An arginine, set in a strand between glutamates, stands out on the surface of this target, a DUF3303 domain-containing protein. Nearby helices add methionines, leucines and more acidic side chains. The binder is a nanobody.

Target sequence: MDAAILVHMKEGKTYEDWEELMLNAYDNRKEVEDGKIVYGKANDNTAIILRFDFDPAEMAKRLEDLEFMERVAEVVESREMFSLSPMQRP

Starting nanobody: QVQLVESGGGLVQAGGSLRLSCAASGLKSSRLSMAWFRRAPGKEREFVAAITSSGSRTYYADSVKGRFTISRDHAKNTVSLQMNSLRPEDTAVYYCAALLLFNRSQVGSESQYKYWGQGTRVTVSA

Folding the sequences together gives this model.
């Protein structure tokens, strides 16, 4: 599946704190290199990440990974998640 | 091990008020985002209210907006639901629920909440 995620950080945390966390998690650095992850700063307290061709079962498995979720929760307060579909017109 | 214990349920007359509490305990339980759900007799469990781990944002089901207020006390590690202007249709078992990483896109989705309490009964008489 393709998804967009708005990441809302905790007070006192920065985009760079989130970026370091994201790039060092799982195989994310390689997925960025391969174009499966595109990400950036949306504003001072918000990052956006686009994921392409992501396995929903892997997403669910990561949400159950307590050690990882605890590290995320140190930096991230909440997320907003959207499914993506290609536009029908060229 | 996160444990959630609800309290404050009971019988109250329509138009009255009741305050529910949820005490969270266990490792890193102070970092949890928390919600209340309820199950009326013969119905599916439905979302009532949620609060982020910091307390910075709150969310309410339309049916309770303006009547219910969710709040948290970080010192006591509790979340409360103040229920005012109660109606017979508010009769339900109320459940406390929690998770580490709040998904604002699916606030009312039971499936995102990992930890659950046993529930507390609220009965609102006509």
């Amino acid at each position: 599946m393709d998804a967009a995620i708005l990441v809302h950080m905790k007070e006192g945390k920065t985009y760079e704190d989130w970026e370091e966390l994201m790039l060092n998690a799982y195989d994310n650095r390689k997925e960025v290199e391969d174009g499966k992850i595109v990400y950036g700063k949306a504003n001072d307290n918000t990052a956006i990440i686009l994921r392409f061709d992501f396995d929903p079962a892997e997403m669910a498995k990561r949400l159950e990974d307590l050690e990882f979720m605890e590290r995320v929760a140190e930096v991230v307060e909440s997320r907003e998640m959207f499914s993506l579909s290609p536009m029908q017109r060229p | 091990q996160v444990q959630l214990v609800e309290s404050g349920g009971g019988l109250v007359q329509a138009g009255g008020s009741l305050r529910l509490s949820c005490a969270a305990s266990g490792l890193k339980s102070s970092r949890l985002s928390m919600a209340w759900f309820r199950r009326a007799p013969g119905k599916e469990r439905e979302f009532v209210a949620a609060i982020t781990s910091s307390g910075s944002r709150t969310y309410y089901a339309d049916s309770v907006k303006g009547r219910f207020t969710i709040s948290r006390d970080h010192a006591k590690n509790t979340v409360s639901l103040q229920m005012n202007s109660l109606r017979p249709e508010d009769t339900a078992v109320y459940y406390c629920a929690a998770l580490l990483l709040f998904n604002r896109s699916q606030v009312g989705s039971e499936s995102q909440y990992k930890y659950w309490g046993q529930g507390t009964r609220v009965t609102v008489s006509a």

Every complex here is a computed model, and every outcome is a prediction drawn from it, not a measurement. Each mutant is compared with the parent sequence, the best design up to that point. Residues are numbered sequentially along each chain, without an antibody numbering scheme, and mutations are always in the binder.

R104Y replaces an arginine in the CDR3 loop. The starting nanobody has no reliable placement on the target, so its contacts are unknown. The mutant is predicted to bind worse, and it too fails to settle.

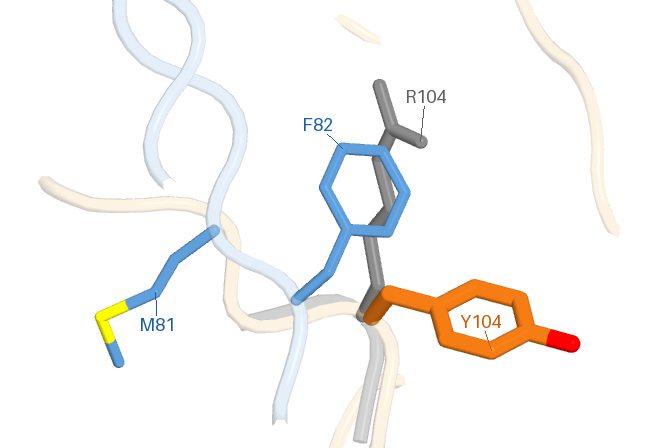
R104Y near target Met81 and Phe82, with the old binder laid onto the new pose, the old side chain gray, the new one orange and target residues blue. In every panel, a dashed line is a polar contact in that particular model; the discussion ignores those that don't recur across predictions.

S105Y puts a tyrosine one position along, in place of a small serine. It underperforms in silico. The added ring brings no dependable pose, leaving no contacts to interpret.

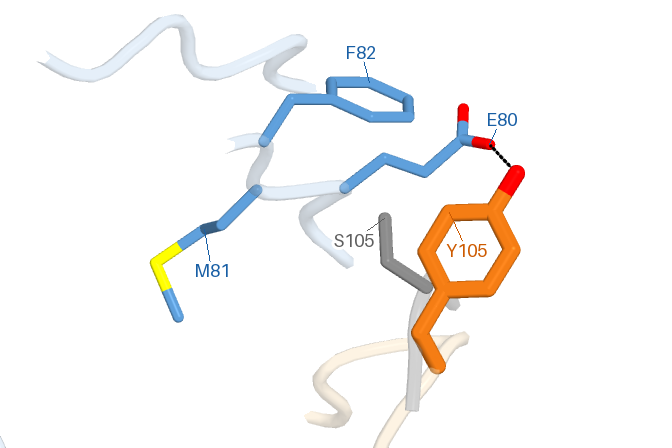
S105Y beside target Glu80, Met81 and Phe82.

L101G strips a hydrophobic side chain from CDR3. The change is computed to be unfavorable. Glycine may loosen the loop, though the complex is too uncertain to tell.

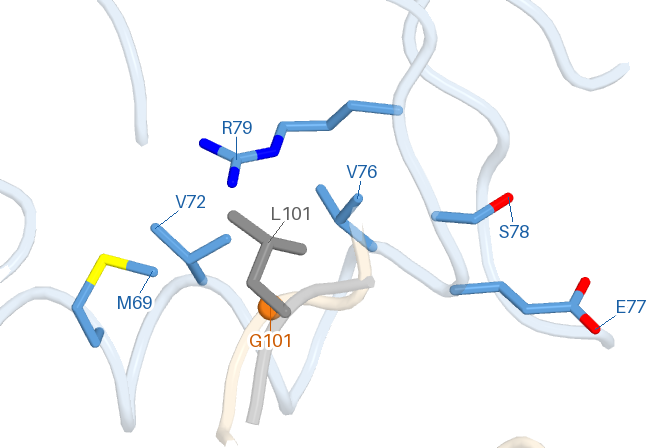
L101G with target Met69, Val72 and Val76 through Arg79.

In CDR2, S54K trades a serine for a long, positive lysine. Predicted binding is worse, and the nanobody's position remains unresolved.

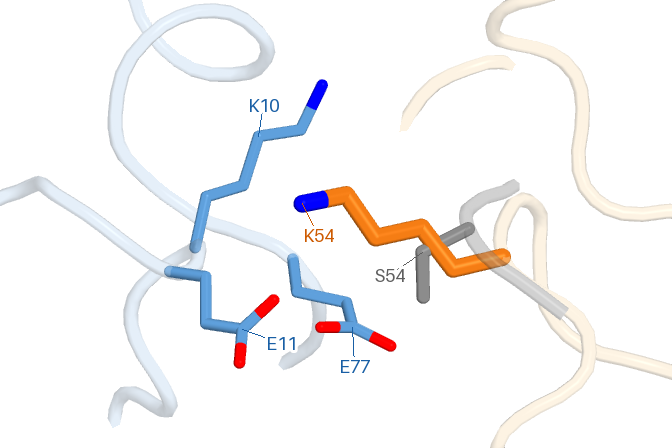
S54K near target Lys10, Glu11 and Glu77.

R31L/S53R/S105W removes a positive charge from CDR1, adds one to CDR2 and puts tryptophan in CDR3. Together they underperform in silico. There is no trustworthy pose and no way to divide the blame, so the starting nanobody remains the parent sequence.

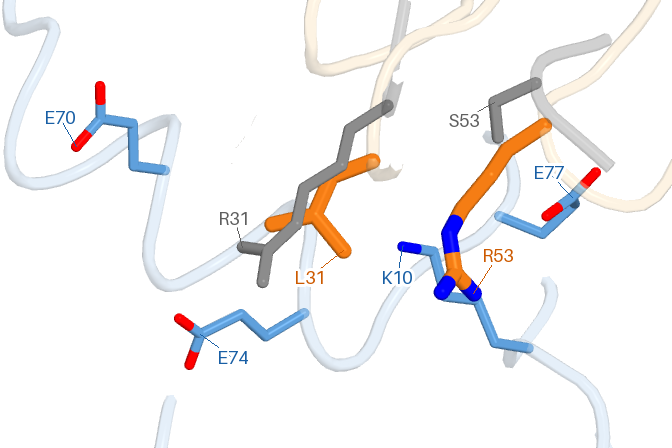
S53R and R31L with target Lys10, Glu70, Glu74 and Glu77.

N103D/R104N/S105W rewrites three consecutive CDR3 residues, none with established contacts. This mutant is predicted to bind better and becomes the parent sequence.

A defined interface now appears. Binder Asp103 lies against target Arg79 and forms a salt bridge with it. Binder Asn104 pairs backbone to backbone with Arg79, rests on target Glu80 and hydrogen-bonds to the backbone of target Met81. Binder Trp105 covers target Met59 and Met81. An acid facing arginine and a broad ring on flexible methionines both make chemical sense, but no single mutation can take the credit. The same tryptophan was also in the previous, losing mutant.

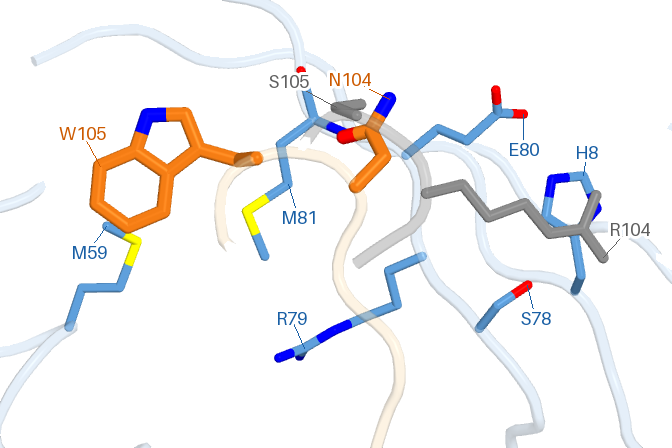
R104N and S105W among target His8, Met59 and Ser78 through Met81.

S56D/F102Y/N104S alters that asparagine along with binder Ser56, which hydrogen-bonds to target Glu77, and Phe102, which touches target Ser78 and pairs with the Arg79 backbone. The combination is computed to be unfavorable, and the pose becomes uncertain. Repulsion between the new aspartate and Glu77 is one possible cause.

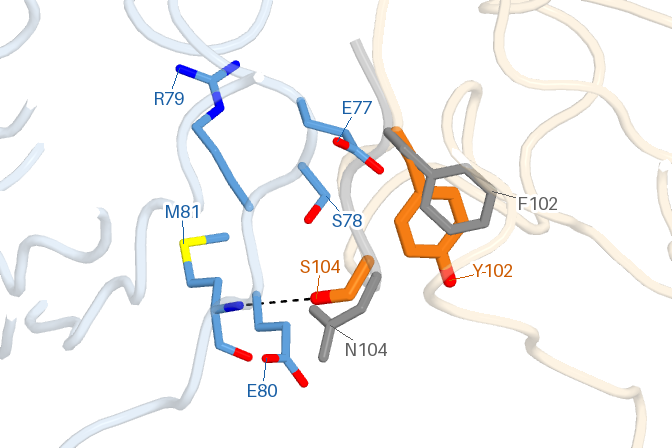
F102Y and N104S along target Glu77 through Met81.

K114F replaces a CDR3 lysine that leans on target Leu66. The mutant is predicted to bind far worse and loses its defined placement. Phenylalanine would seem a good partner for leucine, so this contact does not explain the result.

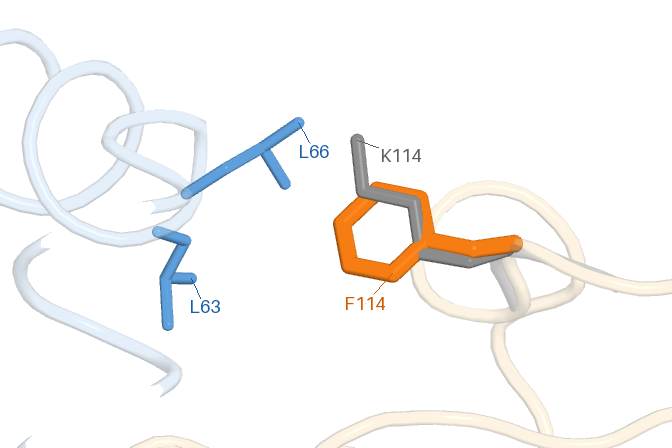
K114F near target Leu63 and Leu66, with the mutant laid onto the earlier design's pose.

T52K/S53Q/D103T changes binder Thr52, which sits against target Glu77, Ser53, which hydrogen-bonds to it, and Asp103, the partner of target Arg79. It underperforms badly in silico, with no convincing complex. Threonine cannot keep the salt bridge, and longer side chains may crowd Glu77 despite the lysine's complementary charge.

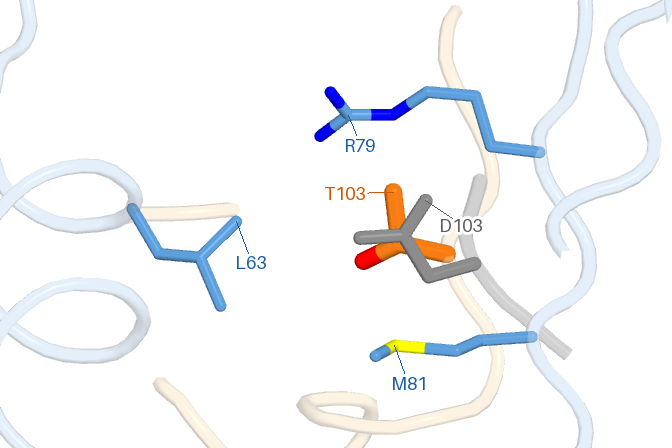
D103T with target Leu63, Arg79 and Met81.

L100M swaps the leucine lying on target Met69 and Glu70 for an unbranched side chain of similar size. The swap is computed to be unfavorable, and the binder no longer docks reliably. Leucine's branched shape may fit this helical surface better.

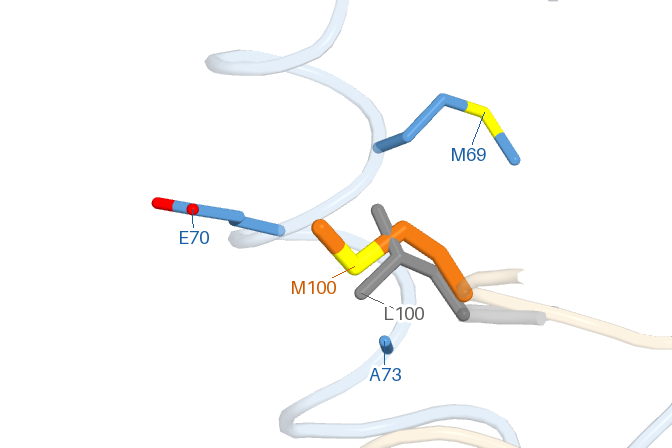
L100M beside target Met69, Glu70 and Ala73.

T52R/R57H/N104K replaces binder Thr52 at target Glu77, Asn104 along the target strand, and Arg57, which only grazes target His8, Ser78 and Glu80. Predicted binding is far worse, with no clear pose. A long, positive residue at position 52 again accompanies a large loss, hinting at limited room, although neither mutant isolates it.

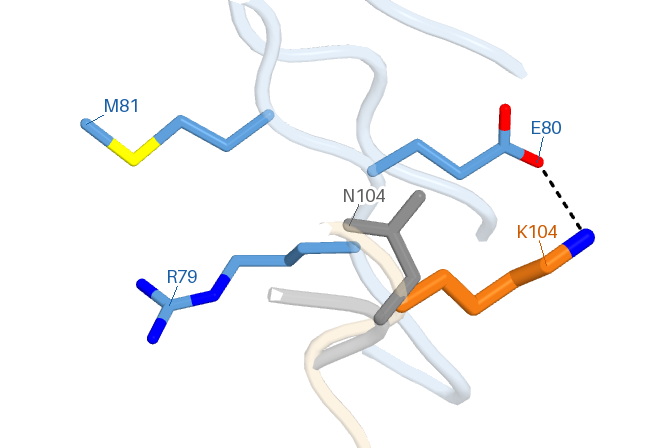
N104K next to target Arg79, Glu80 and Met81.

F102L removes the ring that touches target Ser78, at a position whose backbone bonds to target Arg79. It outperforms the parent sequence in silico and is carried forward.

Binder Leu102 pairs with the backbones of both Glu77 and Arg79. The smaller side chain probably lets the loop lie more neatly along the target strand. That seems to outweigh the packing lost at Ser78, between binder Leu100 and target Glu70, and between binder Leu101 and target Met69 and Arg79.

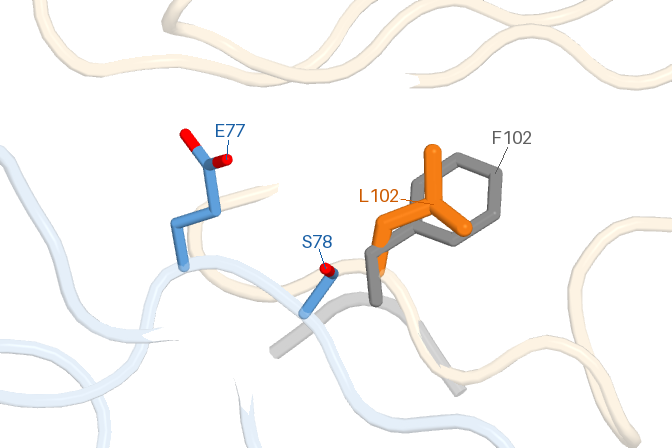
F102L beside target Glu77 and Ser78.

N104R restores the original arginine where asparagine touches target Glu80 and bonds to the backbones of Arg79 and Met81. The mutant is predicted to bind worse. Binder Arg104 keeps the Arg79 pairing and gains a salt bridge to Glu80, which binder Trp105 now also touches. However, the Met81 hydrogen bond disappears, and binder Arg57 loses its own bridge to Glu80. The new charge pair may merely replace an existing one.

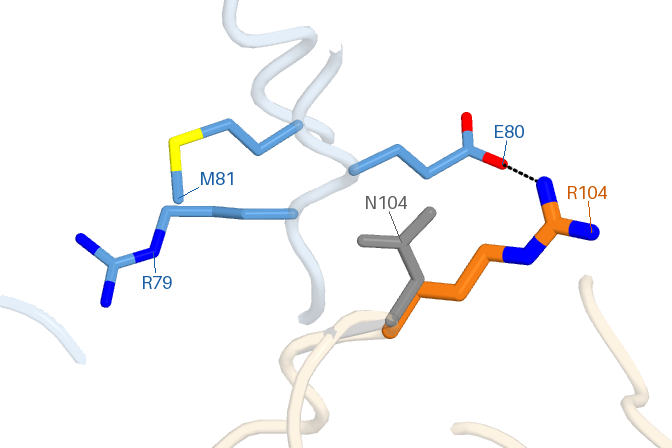
N104R with target Arg79, Glu80 and Met81.

K28T/L99A/N104R combines that same mutation with changes to binder Lys28, which brushes target Glu74, and Leu99, which has no lasting target contact. The set is computed to be favorable, and all three enter the parent sequence.

Arg104 again takes over the Glu80 bridge from Arg57, and neither Thr28 nor Ala99 steadily touches the target. Elsewhere, binder Arg31 gains a backbone hydrogen bond to target Lys10, Leu100 regains target Glu70, and Leu101 trades target Val72 for Arg79. Since N104R alone is unfavorable, one or both companions probably help indirectly, perhaps by changing how the loops sit.

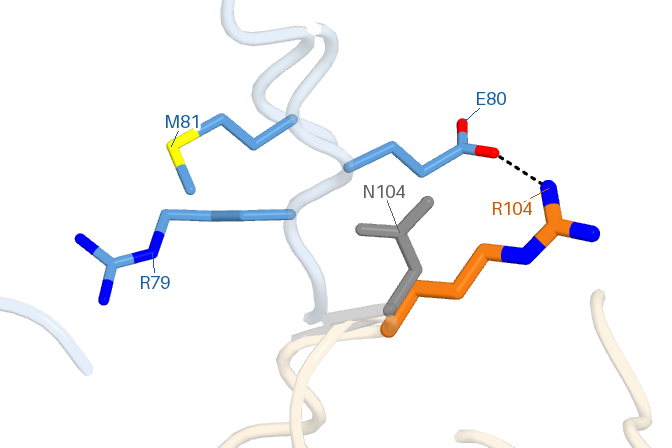
N104R in the triple mutant, facing target Arg79, Glu80 and Met81.

L100P/L101N/L102F replaces a run of leucines. Binder Leu100 rests on target Glu70 and Ala73, Leu101 contacts target Ala73, Val76 and Arg79, and Leu102 pairs with the strand. The mutant underperforms by a wide margin in silico.

Pro100 keeps only a backbone bond to target Lys10, and Asn101 touches only Ala73. Binder Arg31 and Ser56 lose their bonds to Lys10 and Glu77, respectively. Phe102 retains the strand pairing here and adds target Ser78, so lost packing at positions 100 and 101 is a likelier cause.

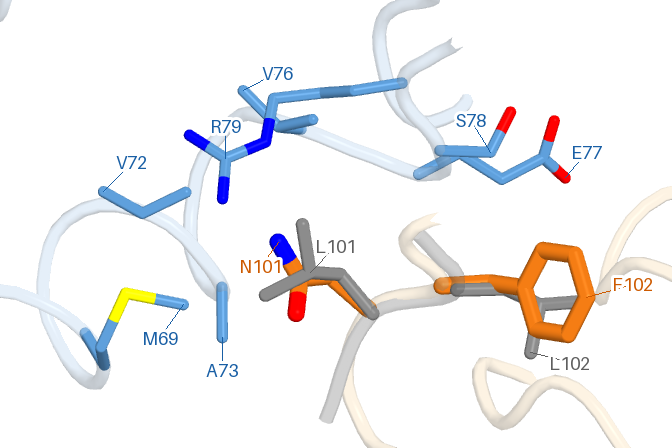
L101N and L102F with target Met69, Val72, Ala73 and Val76 through Arg79.

L102W puts the largest side chain where leucine pairs with target Glu77 and Arg79. It is predicted to bind far worse. Trp102 reaches target Ser78 and binder Leu101 gains target Met69, but the Glu77 backbone bond is gone. In CDR2, Ser56 lets go of Glu77 and Arg57 leaves target His8. The bulky ring may be pushing the neighboring loop away.

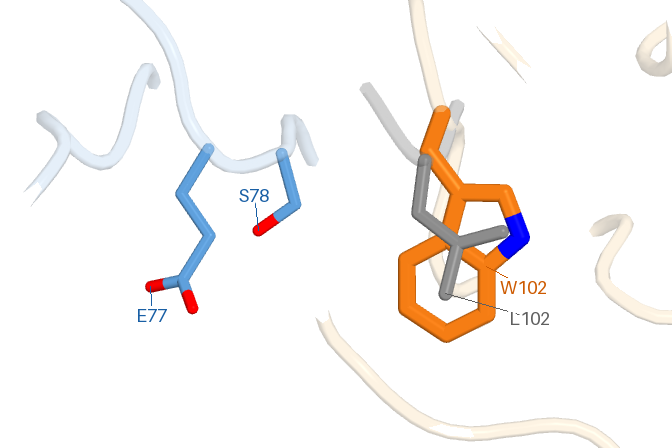
L102W beside target Glu77 and Ser78.

S33A removes the hydroxyl from a CDR1 serine that only skims target Glu77. The mutation is computed to be favorable and is kept. Ala33 makes no persistent target contact, so the contacts offer no clear reason for the gain.

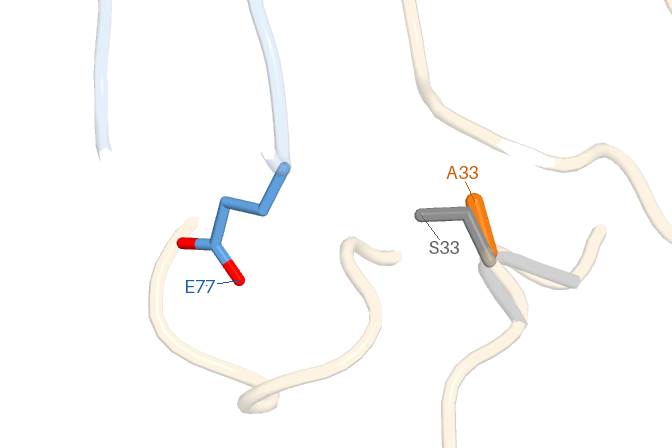
S33A near target Glu77.

The best design carries K28T/S33A/L99A/F102L/N103D/S105W, with position 104 back at arginine. It is predicted to bind far better than the starting nanobody, and its modeled interface is well defined.

Final sequence: QVQLVESGGGLVQAGGSLRLSCAASGLTSSRLAMAWFRRAPGKEREFVAAITSSGSRTYYADSVKGRFTISRDHAKNTVSLQMNSLRPEDTAVYYCAAALLLDRWQVGSESQYKYWGQGTRVTVSA

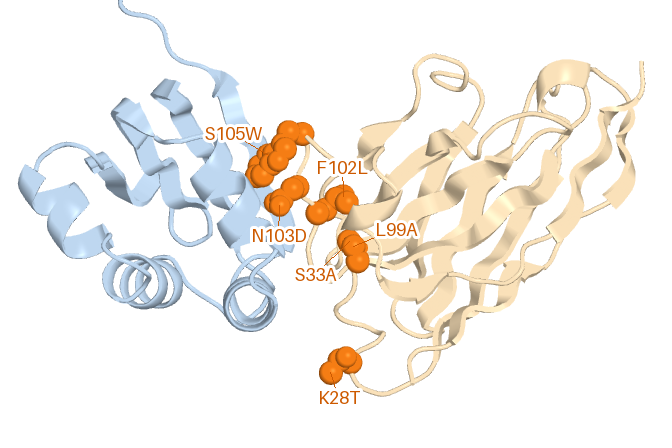
The whole final complex, with the target pale blue, the binder pale orange and side chains that differ from the start as orange spheres.

The predictions favor a binder whose CDR3 runs along the target strand from Glu77 to Met81, pairing backbone to backbone through positions 102 and 104. Leucine suits position 102 better than phenylalanine or tryptophan. Position 104 keeps its pairing as either asparagine or arginine, though arginine comes out ahead only alongside other mutations. The best models place an acid at 103 against target Arg79, a tryptophan at 105 over target Met59 and Met81, and leucines at 100 and 101 around target Ala73.

In CDR2, they favor small hydroxyl-bearing residues at 52, 53, 54 and 56 around target Glu77, with binder Arg57 on target His8. In CDR1, Arg31 bonds to target Lys10 and Glu74. The changes to avoid are bulk at 102, methionine at 100 and phenylalanine at 114. On the less certain evidence of combined mutations, the predictions also disfavor long or charged side chains around Glu77, loss of the acid at 103, and loss of the leucine packing at 100 and 101.